The starting design is a nanobody that lies against several strands and adjoining loops of phenolic acid decarboxylase from Bacillus.

Target sequence: MTKQGRPHAAMISAGEILAVSSTNLRIALWKNTTTVKSLLHSGQALFIAWHGGAAYYVTLECEALPPLKEAKYERERFSCRVISVKEDRAKYADLTSGPAIQLHEPESVLKRWSETLEELKQ

Starting nanobody: QVQLVESGGGSVQAGGSLRLSCAASGVTLSDLAVGWFRQAPGKQREFVAAIRRNGGRPYYADSVKGRFTITRDNAKNTMYLQMDSLKPEDTAVYYCNARDPTYPTPEGDYWGQGTQVTVSS

Residues are numbered sequentially along each chain, without antibody numbering. All structures and effects here come from a predictive model and may not reflect real binding.

The binder's CDR2 faces the target's acidic Glu61 and Glu63 and the nearby Arg81 and Ile83. CDR3 reaches the target's Asn24, Arg26, Pro66, Arg81 and Lys121, while framework Phe37 and Phe47 rest on target Thr23 and Ile83. Each mutant is compared with the template, the best design so far. Swapped residues always belong to the binder.

We begin with serine in place of Arg52 and isoleucine in place of Pro101. Arg52 forms a salt bridge with target Glu61, while Pro101 touches Glu63 and hydrogen-bonds through its backbone to Arg26. The predicted effect on binding is strongly unfavorable. The model cannot place this mutant reliably. Lost charge pairing or a looser CDR3 could be responsible, but the swaps are not separated.

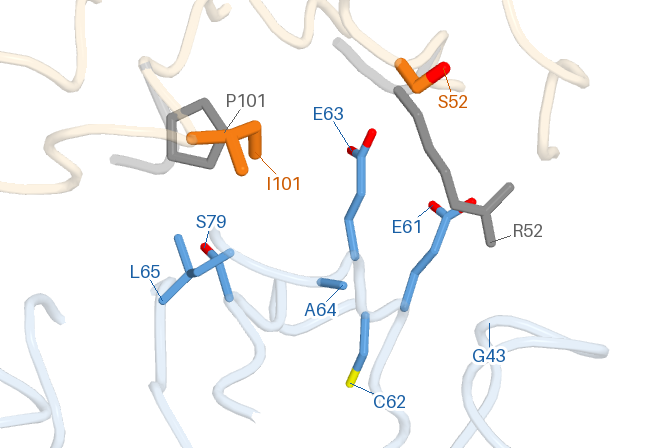
Serine at 52 and isoleucine at 101 near target Glu61, Glu63 and Leu65, with old side chains gray, new ones orange and target residues blue. The close-ups each come from a single predicted structure, whose polar contacts are dashed; the text goes by what most predictions agree on, which may be fewer bonds.

Next, serines go in place of Gly35, which grazes target Arg81, and Tyr59, which lies across Glu61, Arg81 and Ile83. What follows is severe impairment of predicted binding, with no dependable pose. Losing the broad ring is a plausible cause, though Ser35 may contribute.

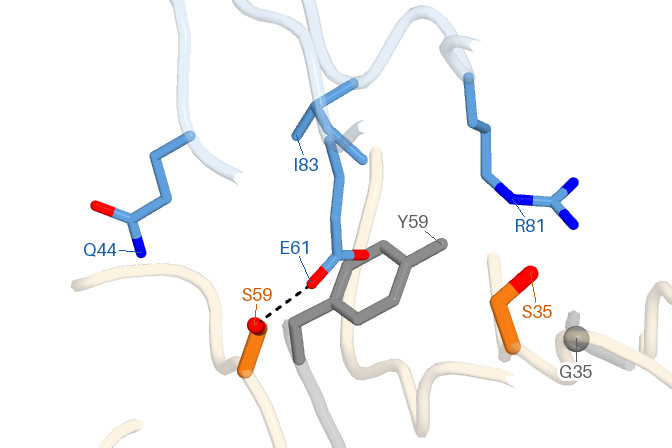
Serines at 35 and 59, with target Glu61, Arg81 and Ile83.

Consider proline in place of Arg53, which holds target Glu63 by a salt bridge and a backbone hydrogen bond. In predicted binding, this mutant falls far short of the template. No convincing complex emerges. Proline has neither a charge nor a backbone NH, and it may also distort CDR2.

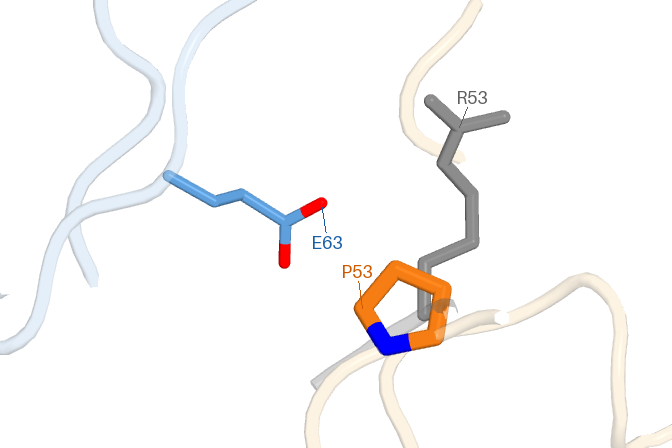
Proline at 53, overlaid on the earlier design's pose, with target Glu63.

Now take alanine in place of Thr105, a CDR3 residue that only brushes target Val20. The modelled interaction keeps about the template's strength. Alanine brushes Val20 too, so there seems to be little at stake in this arrangement. The starting design remains the template.

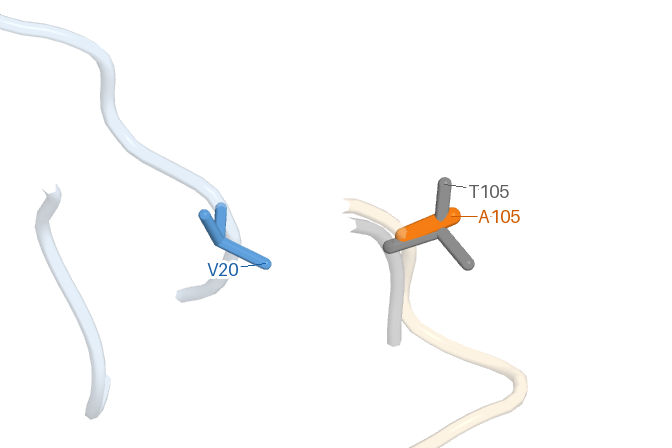
Alanine at 105 beside target Val20.

Another mutant has serine in place of Ala33 and tyrosine in place of Arg99. Ala33 is barely in reach of target Arg81, and Arg99 packs against and hydrogen-bonds to Asn24. When these swaps are introduced, the predicted complex is tighter, and it becomes the template. Ser33 hydrogen-bonds to Arg81 through both backbone and side chain, Tyr99 keeps the packing on Asn24, and binder Ala50 now meets Arg81. The new hydroxyl at 33 may help, as may removing a positive charge near the target's arginines, but neither swap can claim the credit alone.

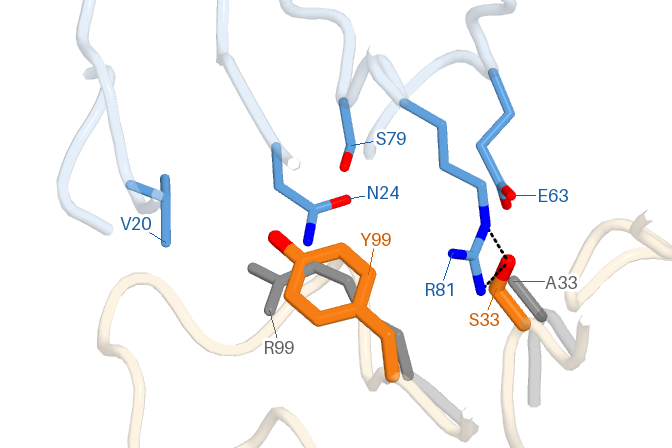
Serine at 33 and tyrosine at 99, with target Val20, Asn24 and Arg81.

Try lysine in place of Tyr59, which in this template hydrogen-bonds to target Arg81 as well as covering it, Glu61 and Ile83. The bottom line is much poorer predicted binding. The model settles on no trustworthy pose. Lysine could pair with Glu61, but it lacks the flat ring and brings positive charge toward Arg81.

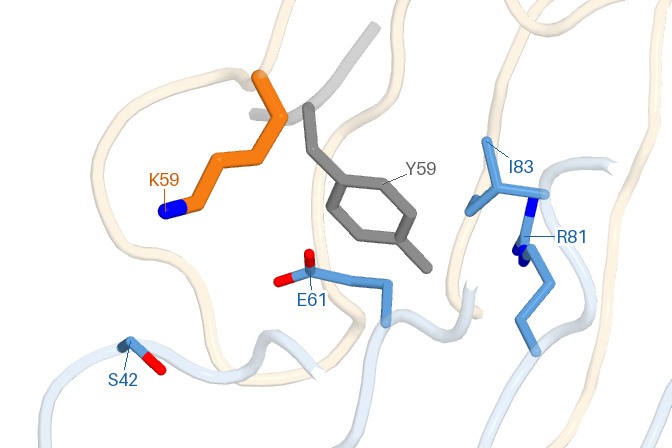
Lysine at 59, with target Glu61, Arg81 and Ile83.

In CDR3, put leucine in place of Tyr99 and glutamine in place of Pro104, residues that rest on target Asn24 and Lys121 respectively. The computed effect on binding is essentially nil. Leucine still packs against Asn24, while glutamine only skims Lys121 and Gln122. Binder Arg57 loses a salt bridge to Glu61, and Pro101 leaves Glu63. Apparently position 99 can do without a ring.

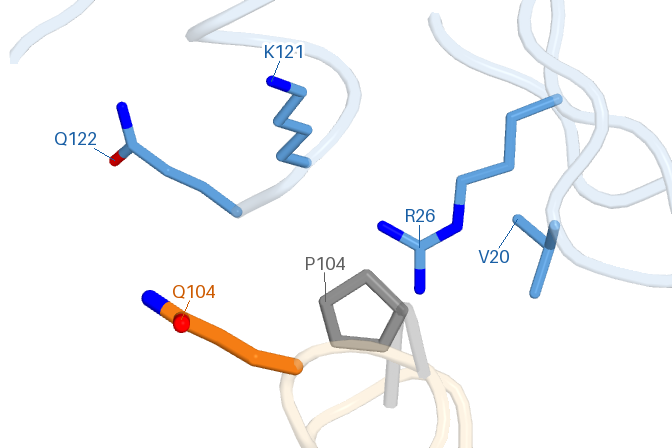
Glutamine at 104, with target Val20, Lys121 and Gln122.

The next swap is leucine in place of Pro104, whose ring sits against the target's helical Lys121. No net effect on binding is predicted. Leucine reaches both Val20 and Lys121. Binder Arg52 gains a hydrogen bond to the backbone of Gly43 and Arg53 regains its Glu63 salt bridge, absent in this template, but Ala50 and Pro101 lose packing. The gains and losses may simply cancel.

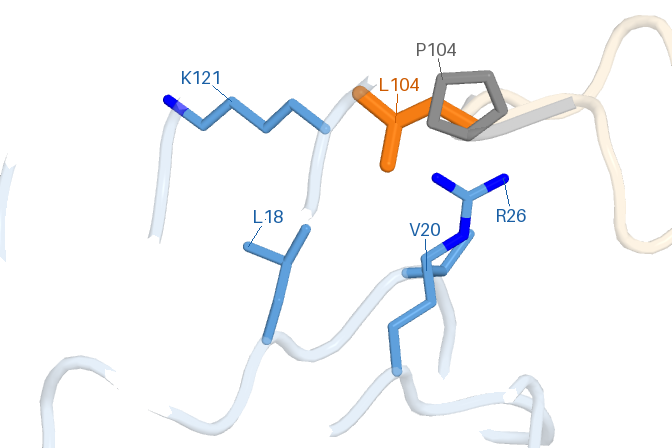
Leucine at 104, with target Val20 and Lys121.

Now put threonine in place of Arg52, which here pairs with target Glu61, hydrogen-bonds to the backbone of Cys62 and packs against Glu63. Predicted binding parallels the template's. Threonine keeps only the Glu63 contact, binder Asn54 adds a backbone hydrogen bond to that glutamate, and Pro101 moves off it. A well-connected residue can thus be replaceable, perhaps because its neighbors compensate.

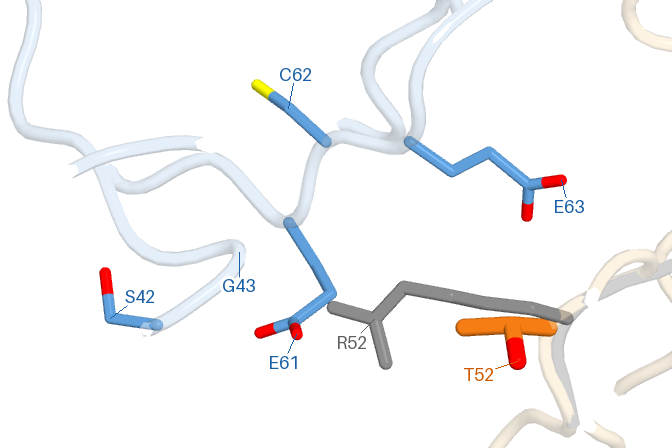
Threonine at 52, with target Glu61, Cys62 and Glu63.

Take glycine in place of Val34, at the fringe of target Arg81, with phenylalanine in place of Tyr99, which lies on Asn24. The interaction is expected to stay about as strong. Gly34 remains marginal, and Phe99 covers both Val20 and Asn24. Binder Asp109 gains hydrogen bonds to Ser21 and Thr23, and Arg53 pairs with Glu63, without overall benefit. The tyrosine hydroxyl looks dispensable, and the template stays as it is.

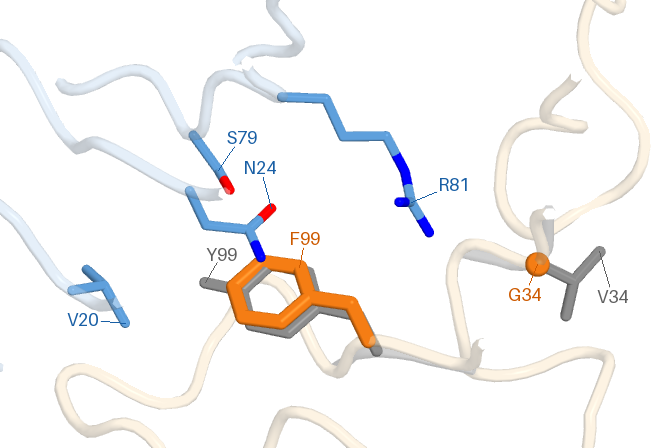
Glycine at 34 and phenylalanine at 99, with target Val20, Asn24 and Arg81.

We return to Tyr59 and its contacts with target Glu61, Arg81 and Ile83, putting leucine in its place. With this swap, the modelled complex is far weaker and has no well-defined pose. Together with the lysine and serine results, this suggests that the site needs tyrosine's broad ring, its hydroxyl or both. Hydrophobicity alone seems insufficient.

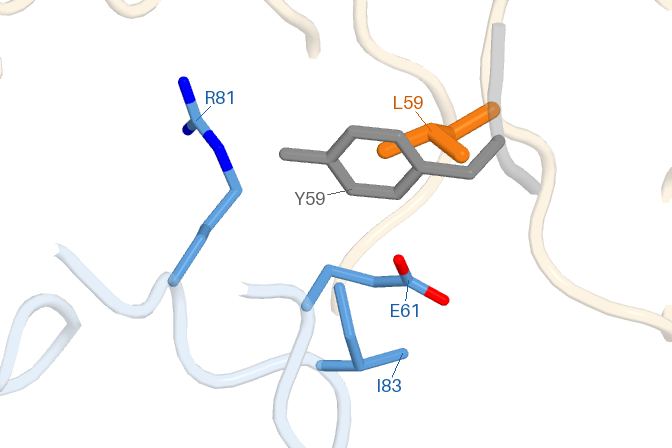
Leucine at 59, with target Glu61, Arg81 and Ile83.

Consider serine in place of Tyr99, the residue covering target Asn24. The upshot is far poorer predicted binding, and the model cannot dock the mutant with confidence. Arginine, tyrosine, leucine and phenylalanine all reach Asn24, so serine is probably too small to fill the space.

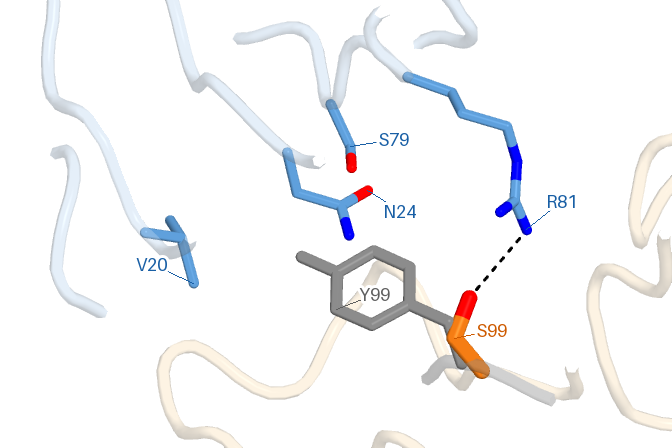
Serine at 99, with target Val20, Asn24 and Arg81.

Next come glutamate in place of Thr102 and alanine in place of Tyr103. Thr102 packs against target Pro66 and makes a backbone hydrogen bond to Arg26, which Tyr103 now scarcely contacts. The predicted effect is favorable, and this mutant becomes the template. Glu102 stays on Pro66, while Ala103 takes over the backbone bond to Arg26. Binder Thr105 now packs against Val20 and forms a backbone-to-backbone hydrogen bond with Lys121, and Arg53 pairs with Glu63. Pro101 and Pro104 lose their packing on Glu63 and Lys121. Shedding a bulky ring may let the loop reseat, and an acid may suit the vicinity of Arg26, although no salt bridge appears there. Either swap could be responsible.

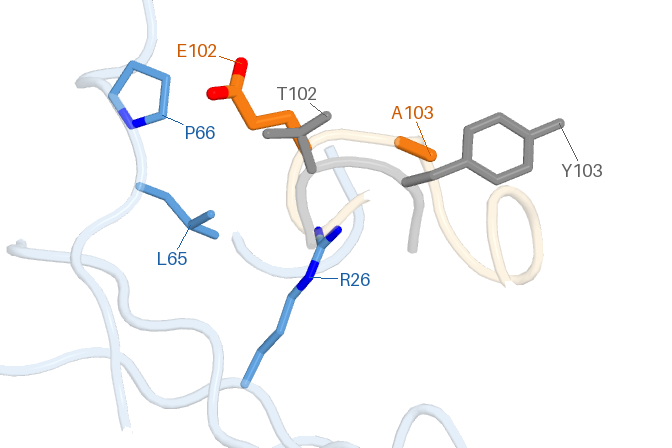
Glutamate at 102 and alanine at 103, with target Arg26, Leu65 and Pro66.

Now we combine isoleucine in place of Arg53, the salt-bridge partner of target Glu63, with methionine in place of Tyr99, which rests on Asn24. Severe impairment of binding is predicted. Ile53 packs against Glu63 and bonds to it through the backbone, Arg52 also packs there, and Met99 still touches Asn24. However, the Arg53 salt bridge is gone, and Thr105 loses its Val20 packing and its bond to Lys121. Lost charge at 53, a more flexible side chain at 99, or both may be to blame.

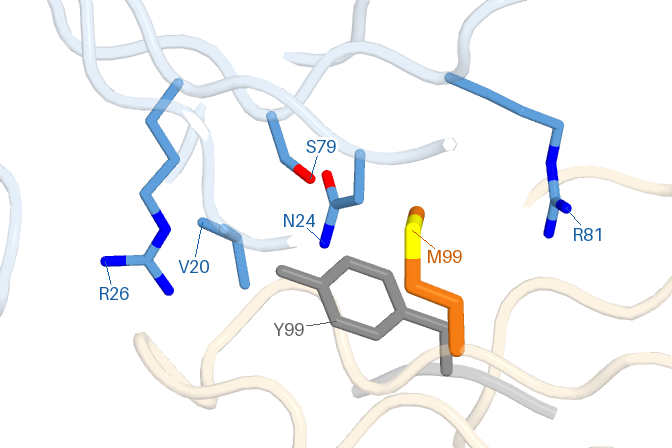
Methionine at 99, with target Val20, Asn24 and Arg26.

We revisit alanine in place of Thr105, which now packs against target Val20 and Lys121 and shares a backbone hydrogen bond with the latter. In predicted binding, the mutant outperforms the template and replaces it. Alanine keeps the same contacts, so these do not explain the gain. A smaller side chain may fit better now that the loop lies closer. A swap that was neutral earlier can matter once its surroundings change.

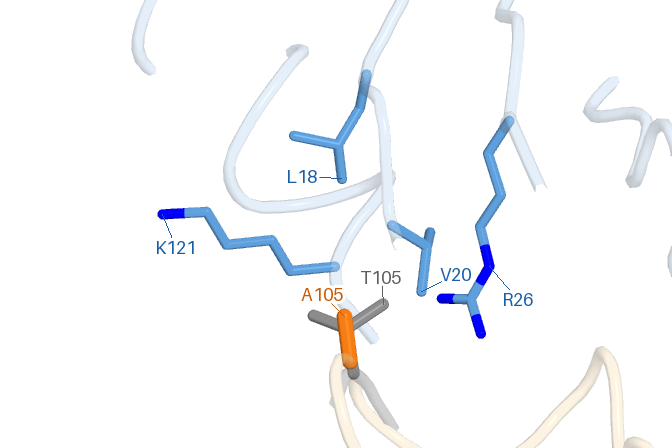
Alanine at 105, with target Val20, Arg26 and Lys121.

Take threonine in place of Pro101, which packs against target Leu65 and hydrogen-bonds through its backbone to Arg26. The modelled interaction loses strength against the template. Threonine keeps the Leu65 contact but loses the bond, perhaps because proline's rigidity holds the backbone in position.

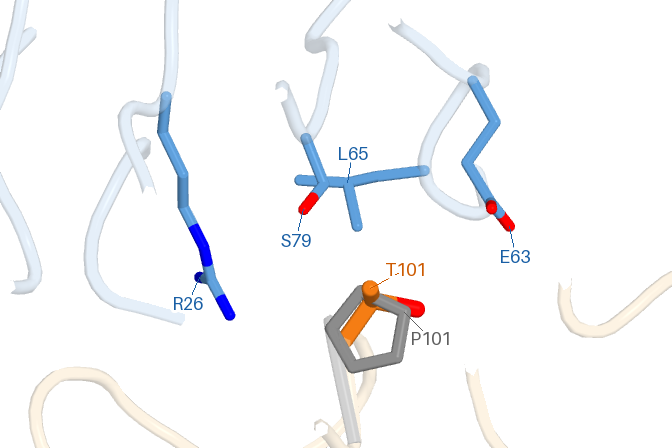
Threonine at 101, with target Arg26 and Leu65.

The best design therefore keeps Pro101 and carries Ser33, Tyr99, Glu102, Ala103 and Ala105. Its predicted binding is far better than the starting design's, though the model is only moderately confident of the interface.

Final nanobody: QVQLVESGGGSVQAGGSLRLSCAASGVTLSDLSVGWFRQAPGKQREFVAAIRRNGGRPYYADSVKGRFTITRDNAKNTMYLQMDSLKPEDTAVYYCNAYDPEAPAPEGDYWGQGTQVTVSS

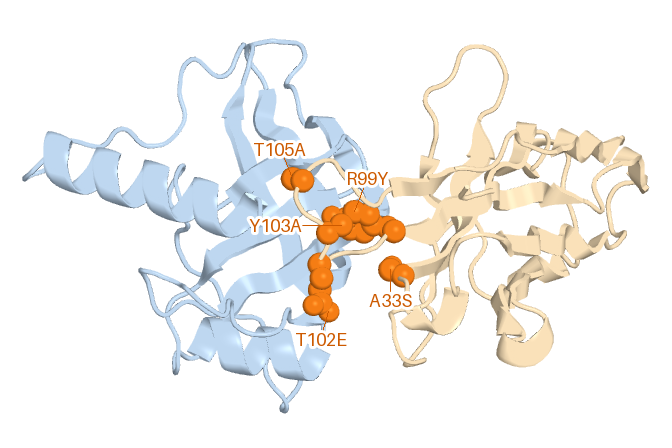
The final complex, with the target pale blue, the binder pale orange and side chains changed from the start as orange spheres.

For this target, the predictions favor a binder with Tyr59 spanning the target's Glu61, Arg81 and Ile83, and with Ser33 and Asn97 hydrogen-bonding to Arg81. They favor a basic CDR2 facing Glu61 and Glu63, with Arg53 retained, although position 52 tolerates threonine. Position 99 needs bulk against Asn24, supplied by tyrosine, phenylalanine or leucine. Further along CDR3, the preferred combination is a rigid Pro101 and a small Ala103 presenting their backbones to Arg26, Glu102 on Pro66, and a small Ala105 against Val20 and Lys121. Position 104 is permissive, and the framework aromatics on Thr23 and Ile83 remain untested. The predictions argue against lysine or leucine at 59, proline at 53, serine at 99 and threonine at 101, and against the pairs Ser52 with Ile101, Ser35 with Ser59, and Ile53 with Met99.